# Mutations in an antibody Fv directed at an Enterococcus N-acetyltransferase

A glutamate near the end of a helix stood at the centre of the site on the target, an N-acetyltransferase from Enterococcus. All three heavy-chain CDR loops of the starting antibody Fv touched it, while the light chain met the loop beyond the helix. The structures and binding outcomes described here were computed, not measured.

Target sequence: MIRTARVEDAETINKLNKEELGYEMPLSETTKQLKYILAQPEIYVIDVYEEEGTRKVLGYVHAQKYATLLSPTLFNILALAVSSKAQHQGIGRRLMESVEKQGKERGYFGVRLNSGEHRNEAHRFYERIGYHSTKWQKQFQKRFSK

Starting Fv: VH: QVQLQESGPGLVKPSETLSLTCTVSGFSISDYSWHWVRQAPGKGLEWLGVIYTRGITVYNTPFTSRLTISVDTSKNQFSLKLSSVTAADTAVYYCARRYNGYFEHWGQGTLVTVSS VL: EIVLTQSPDFQSVTPKEKVTITCRASQSVFRFLHWYQQKPDQSPKLLIKHATKLESGIPSRFSGSGSGTDFTLTINSLEAEDAATYYCQQGQGELTTFGQGTKLEIK

Modelled complex:
Amino acid sequence: MIRTARVEDAETINKLNKEELGYEMPLSETTKQLKYILAQPEIYVIDVYEEEGTRKVLGYVHAQKYATLLSPTLFNILALAVSSKAQHQGIGRRLMESVEKQGKERGYFGVRLNSGEHRNEAHRFYERIGYHSTKWQKQFQKRFSK
Amino acid sequence: QVQLQESGPGLVKPSETLSLTCTVSGFSISDYSWHWVRQAPGKGLEWLGVIYTRGITVYNTPFTSRLTISVDTSKNQFSLKLSSVTAADTAVYYCARRYNGYFEHWGQGTLVTVSS
Amino acid sequence: EIVLTQSPDFQSVTPKEKVTITCRASQSVFRFLHWYQQKPDQSPKLLIKHATKLESGIPSRFSGSGSGTDFTLTINSLEAEDAATYYCQQGQGELTTFGQGTKLEIK
Repeated sequence: MIRTARVEDAETINKLNKEELGYEMPLSETTKQLKYILAQPEIYVIDVYEEEGTRKVLGYVHAQKYATLLSPTLFNILALAVSSKAQHQGIGRRLMESVEKQGKERGYFGVRLNSGEHRNEAHRFYERIGYHSTKWQKQFQKRFSK
Repeated sequence: QVQLQESGPGLVKPSETLSLTCTVSGFSISDYSWHWVRQAPGKGLEWLGVIYTRGITVYNTPFTSRLTISVDTSKNQFSLKLSSVTAADTAVYYCARRYNGYFEHWGQGTLVTVSS
Repeated sequence: EIVLTQSPDFQSVTPKEKVTITCRASQSVFRFLHWYQQKPDQSPKLLIKHATKLESGIPSRFSGSGSGTDFTLTINSLEAEDAATYYCQQGQGELTTFGQGTKLEIK
């Protein structure tokens, strides 16, 4: 079952981020950011897949309204994580379909994302569900503190 | 087959609140977004606003202070309330579904007359 | 706000003629421009979606063209049943607007 995330999902989302995406953040900071995201539903979509029998959250998708001067408005996928122990159940596809449907309901042009250069399994997944890779991009970053 | 049907009073007194309901069949109301559009007699179509899934509302600028769109999932209905009406709010009111940018399903429309 | 301006407001037409209606957007709507037909006492009926795509069940005498700010609806050989008011609509993003309408009447 796909539903909007709740603040109570923060711990599971934090674990999914570490275990499936390789990002560590203190639970208190994940919770703070989740509250901020949930307070802005006109900008952010954050949905979870909840298993019916166990009520466990097995995956989530986080997208943002991507308003730019270079194209019509899109959704940009910020994160997609699915528990590795729940593979082969189509959970990633269903989470992406939820964002795509909401984009069409809002009149957005489509859905876009970047995927890391070496995430070959993710690349195959996106291609299988109808996404097309268009170009390579370098990521540049300048931090204002160390 | 998706059907949309407007209902509500056909006559509303000035300064009161216009209230309409759209009953939806063929779709679950919570899975889609729903629009109100009106047309004053002899005039063009005017978009009023939308309620998206998850309850997000967006209203056309002239109506932001007077318009409320809401959903009743138990009845598979969505509704419109327009406060402080005048004769200028006399119109045929349509509920409609927009998807992928265009309106593919429309109700039959209901005339609401604002008169003392 | 994106303003859609249709031309003409009104046209008296003869059956079998080619009829052209224009819609100009105040800023680019890319191809998110749609056309509707409305006959007296009826709900609007979708004709053309995304500037050029004919809706299922609509006669092939209807066609649409354009992108960006300038769009055209064409009725290639007018029939008497085409007497109606025609609206363009832009649907880019959450907001949407309609043109003021073009009324076609049979001479």

Numbering is sequential along each chain. Binder residues are labelled heavy or light, and unlabelled residues, such as that glutamate, Glu105, belong to the target. Each trial was compared with the parent sequence, the best design up to that point.

## Heavy Arg97Lys

The binder with heavy Arg97Lys was predicted to roughly match the parent sequence, and the mutation was not kept. Neither side chain, at the base of CDR-H3, made a stable contact with the target. Exchanging one positive residue for another probably left the interface undisturbed.

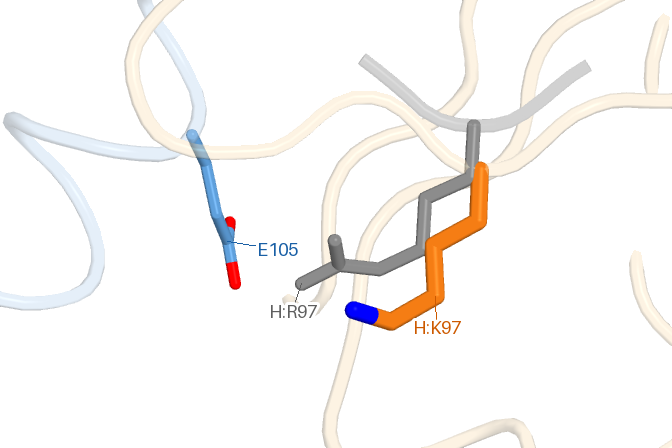
Heavy Arg97Lys is shown with target Glu105, with the old side chain in gray, the new one in orange and the target in blue. Each close-up shows one of several predicted models, with close polar atoms joined by dashes; the text counts only contacts that most of the models share.

## Heavy Thr53Ser

Heavy Thr53Ser was introduced in CDR-H2, and the predicted outcome for binding was an improvement. Threonine had only grazed Lys101, whereas serine hydrogen-bonded to Glu105 through both backbone and side chain. Serine keeps the hydroxyl but lacks the methyl branch, which may have let it approach the glutamate more closely. The mutation was carried forward.

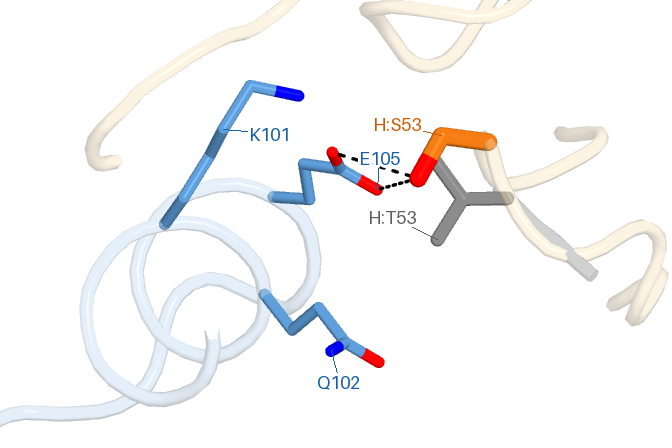
Heavy Thr53Ser is shown with target Lys101, Gln102 and Glu105.

## Heavy Tyr52Arg + Arg54Asn + Ile56Lys

With heavy Tyr52Arg + Arg54Asn + Ile56Lys, the complex was expected to form far less readily, and the set was discarded. In the parent's CDR-H2, heavy Tyr52 lay against Glu105 and Arg106, and heavy Ile56 against Pro41. Heavy Arg54 formed a salt bridge with Asp47, hydrogen-bonded to Thr4 and Ser98, and touched Gln102. The variant could not be placed reliably. Losing the salt bridge or bringing a positive charge near Arg106 could have contributed, but the effects were not separable.

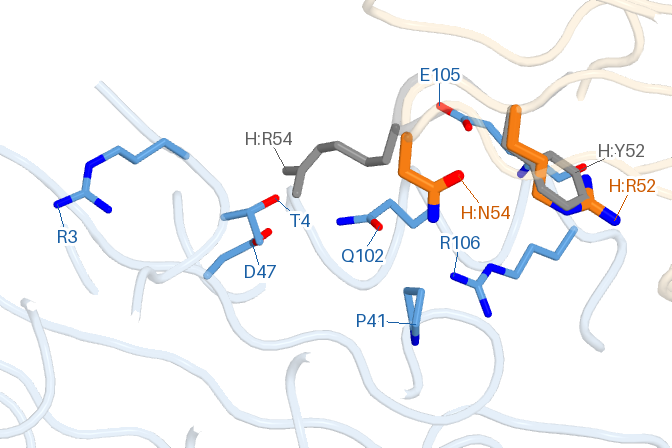
Heavy Arg54Asn and Tyr52Arg are laid onto the earlier design's pose beside target Thr4, Asp47, Glu105 and Arg106.

## Heavy Arg98Pro

Applied to CDR-H3, heavy Arg98Pro was predicted to be highly detrimental to binding and was not retained. The arginine had only brushed Glu105, Arg106 and Gly107, yet the variant had no dependable binding orientation. Such slight contacts did not explain so large a decline. The arginine may have supported the loop's shape or supplied a useful charge near Glu105.

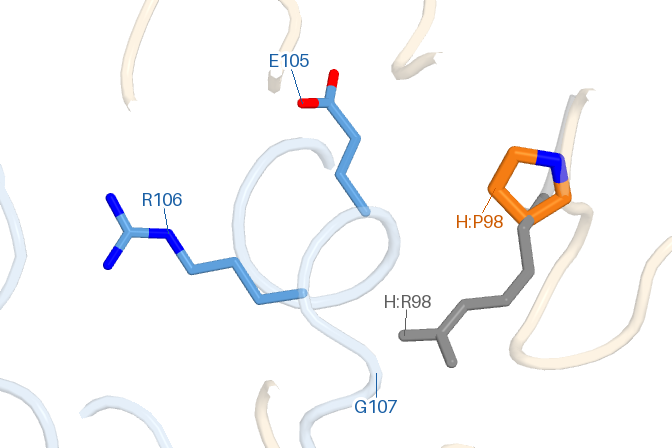
Heavy Arg98Pro is shown with target Glu105, Arg106 and Gly107.

## Light Gly93Leu

Given light Gly93Leu, the Fv was predicted to bind far worse, so the parent sequence stood. This CDR-L3 glycine had shared a main-chain hydrogen bond with Gly107, and with leucine the docking became uncertain. Glycine permits close backbone approaches and unusual turns, so a side chain may have crowded the target or distorted the loop.

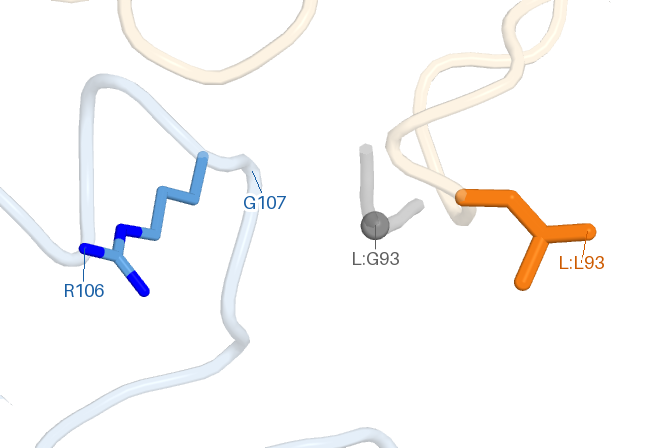
Light Gly93Leu is shown with target Arg106 and Gly107.

## Heavy Asp31Glu + light Gly93Ser + light Glu94Asp

The heavy Asp31Glu + light Gly93Ser + light Glu94Asp variant was expected to bind much more weakly than the parent sequence and was set aside. Heavy Asp31, in CDR-H1, had hydrogen-bonded through its backbone to Lys101. Next to the light Gly93 bond with Gly107, light Glu94 had made a salt bridge with Lys65, paired backbones with Arg106, and both hydrogen-bonded to and rested against Tyr108. No reliable complex emerged. Although charges were preserved, the shorter aspartate might have missed its partners, or the loss of glycine might have sufficed.

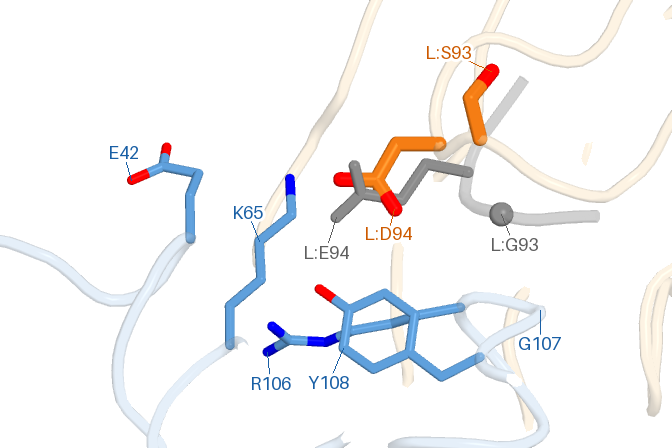
Light Glu94Asp and Gly93Ser are shown with target Lys65, Arg106, Gly107 and Tyr108.

## Heavy Ser33Arg

The binder with heavy Ser33Arg was predicted to underperform the parent sequence by a wide margin and was dropped. The small CDR-H1 serine had sat directly against Glu105, whereas the variant's position was unresolved. Arginine complements glutamate in charge, but there was probably too little room for it here.

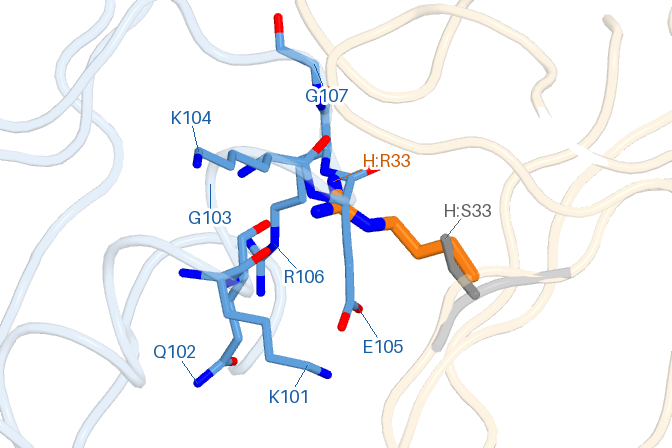
Heavy Ser33Arg is laid onto the earlier design's pose beside target residues Lys101 to Gly107.

## Heavy Ser53Val

Heavy Ser53Val was introduced, and the computed outcome for binding was a decline, so serine stayed. Valine lost both hydrogen bonds to Glu105 and made no lasting contact. Nearby, heavy Asp31 traded its backbone bond to Lys101 for a salt bridge and packing, and heavy Ser33 traded packing against Glu105 for a bond to its backbone. These shifts evidently did not compensate. Valine is branched like threonine and has no hydroxyl, which suggested a preference for a small, unbranched hydrogen-bond donor.

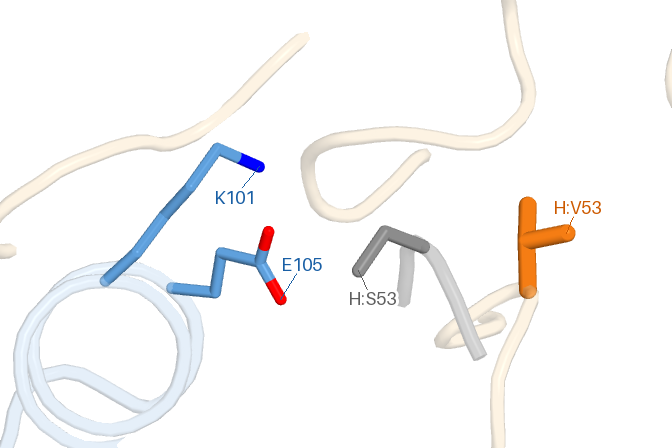
Heavy Ser53Val is shown with target Lys101 and Glu105.

## Heavy Arg98Asp

After heavy Arg98Asp, the complex was predicted to form much less readily, and the mutation was rejected. The arginine's glancing contacts with Glu105, Arg106 and Gly107 gave way to an uncertain placement. Aspartate may have been repelled by Glu105 and the carbonyl oxygens at the helix end. Since neutral proline had also fared badly, losing arginine itself was the simpler shared explanation.

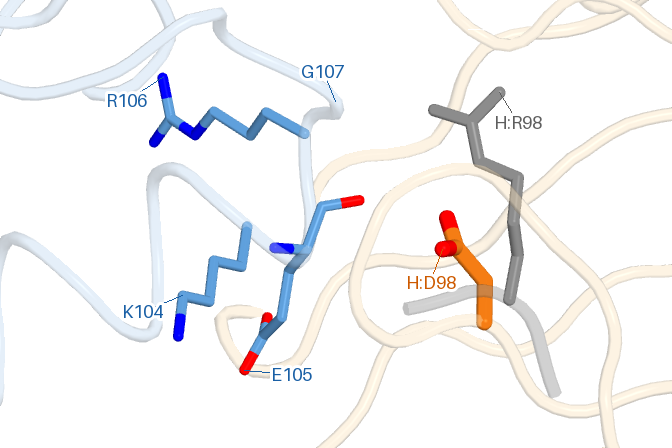
Heavy Arg98Asp is laid onto the earlier design's pose beside target Lys104, Glu105, Arg106 and Gly107.

## Heavy Tyr99Trp

Applied to CDR-H3, heavy Tyr99Trp was predicted to benefit binding and entered the parent sequence. Both rings lay against Lys101, Lys104 and Glu105, while heavy Asn100 lost its packing against Lys104. No new partner accounted for the gain, although the larger indole may have better covered the aliphatic stems of these charged side chains.

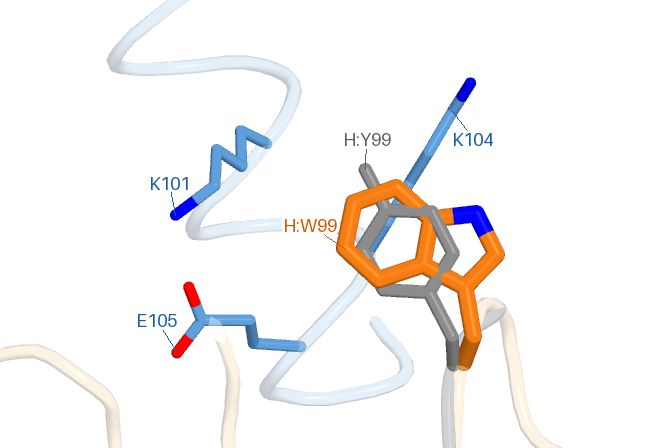
Heavy Tyr99Trp is shown with target Lys101, Lys104 and Glu105.

## Heavy Ser33Lys + heavy Ile56Phe + light Glu94Tyr

Given heavy Ser33Lys + heavy Ile56Phe + light Glu94Tyr, the Fv was expected to bind far worse, and none was kept. The original residues had met Glu105, Pro41 and the group of Lys65, Arg106 and Tyr108, respectively. The variant could not be docked with confidence. Lysine may have been too long at heavy position 33, as arginine seemed to be, and tyrosine lacked the charge to pair with Lys65, but neither cause was isolated.

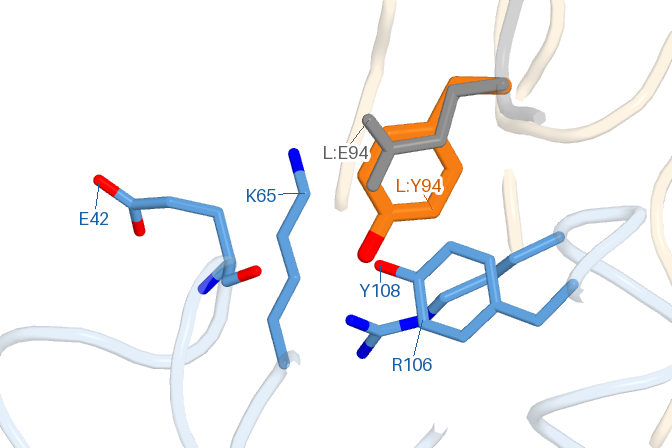
Light Glu94Tyr is laid onto the earlier design's pose beside target Glu42, Lys65, Arg106 and Tyr108.

## Heavy Tyr52Phe + light Arg31Met + light Thr52Ser

The heavy Tyr52Phe + light Arg31Met + light Thr52Ser variant showed stronger predicted binding than the parent sequence and replaced it. Phenylalanine kept the ring contacts with Glu105 and Arg106, suggesting that the hydroxyl was dispensable. The light positions, in CDR-L1 and CDR-L2, had no persistent target contact before or after. Heavy Asp31 gained a salt bridge with Lys101, which may have helped, but no single mutation could be credited.

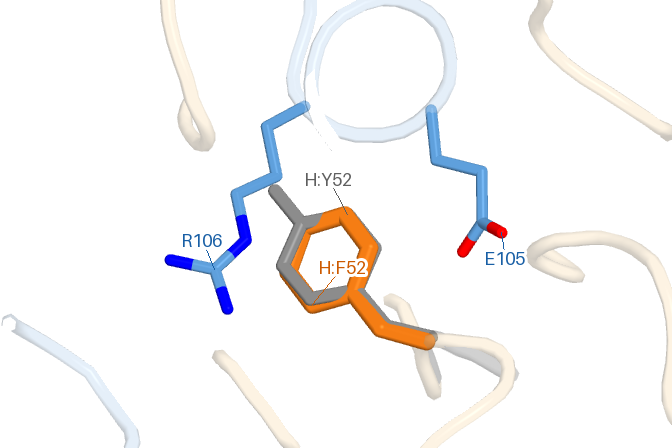
Heavy Tyr52Phe is shown with target Glu105 and Arg106.

## Heavy Arg54Thr + light Gly91Thr + light Gly93Gln

The binder with heavy Arg54Thr + light Gly91Thr + light Gly93Gln was predicted to fall far short of the parent sequence and was not adopted. Heavy Arg54 had engaged Thr4, Asp47, Ser98 and Gln102, while light Gly91 skimmed Gly107 and light Gly93 bonded to it. The variant had no well-defined complex. A short, neutral threonine could hardly reproduce the arginine's network, and the added CDR-L3 side chains may also have interfered.

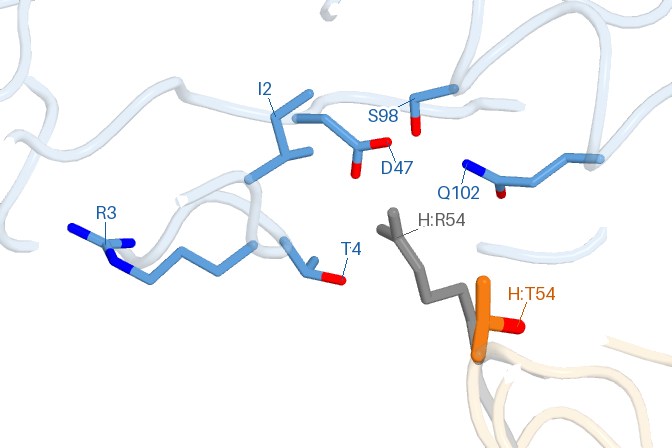
Heavy Arg54Thr is shown with target Thr4, Asp47, Ser98 and Gln102.

## Heavy Trp99Ser + light Gln92Phe + light Gly93Ser

Heavy Trp99Ser + light Gln92Phe + light Gly93Ser were introduced, and predicted binding declined steeply, leaving the parent sequence in place. The mutations removed the ring covering Lys101, Lys104 and Glu105, a glutamine marginally touching Pro72 and Gly107, and the glycine bonded to Gly107. No trustworthy arrangement resulted. Lost aromatic packing and a disturbed CDR-L3 were both plausible causes.

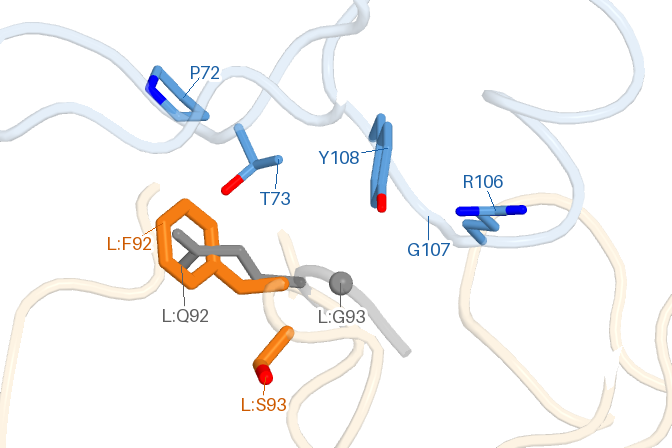
Light Gln92Phe and Gly93Ser are shown with target Pro72, Arg106, Gly107 and Tyr108.

## The resulting design

The best design combined heavy Tyr52Phe + Thr53Ser + Tyr99Trp with light Arg31Met + Thr52Ser. It was predicted to bind far better than the starting Fv, with moderate confidence in the modelled interface.

Final Fv: VH: QVQLQESGPGLVKPSETLSLTCTVSGFSISDYSWHWVRQAPGKGLEWLGVIFSRGITVYNTPFTSRLTISVDTSKNQFSLKLSSVTAADTAVYYCARRWNGYFEHWGQGTLVTVSS VL: EIVLTQSPDFQSVTPKEKVTITCRASQSVFMFLHWYQQKPDQSPKLLIKHASKLESGIPSRFSGSGSGTDFTLTINSLEAEDAATYYCQQGQGELTTFGQGTKLEIK

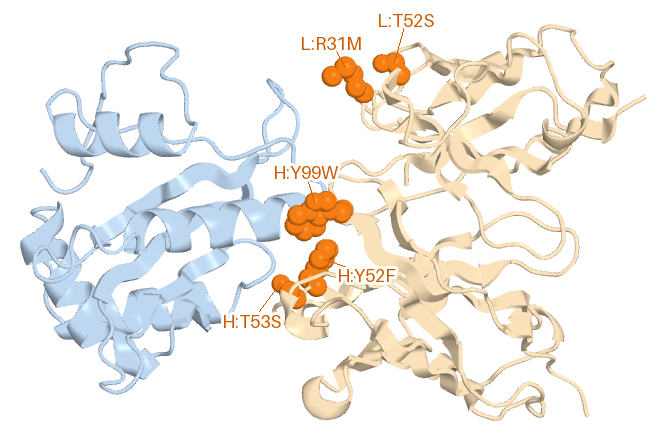
The whole final complex is shown with the target in pale blue, the binder in pale orange and the side chains that differ from the start as orange spheres.

Around Glu105, the predictions favored small serines at heavy positions 33 and 53 and aromatic rings at heavy 52 and 99, with tryptophan preferred at the latter. Complementary charges surrounded this centre: heavy Asp31 paired with Lys101, heavy Arg54 with Asp47, and light Glu94 with Lys65. The target backbone was also held, at Lys104 by heavy Asn100, at Arg106 by heavy Arg98 and light Glu94, and at Gly107 by light Gly93. Nonpolar contacts completed the interface, with heavy Ile56 on Pro41 and the unvaried light Phe30 and Phe32 around Pro72 and Phe109.

The predictions disfavored a long basic residue at heavy 33, branching at heavy 53, and proline or aspartate in place of heavy Arg98. Every variant lacking light Gly93 fared far worse. So did those lacking heavy Arg54, heavy Ile56 or light Glu94, although these were changed only in combination, and the case for preserving them rested largely on their modelled contacts.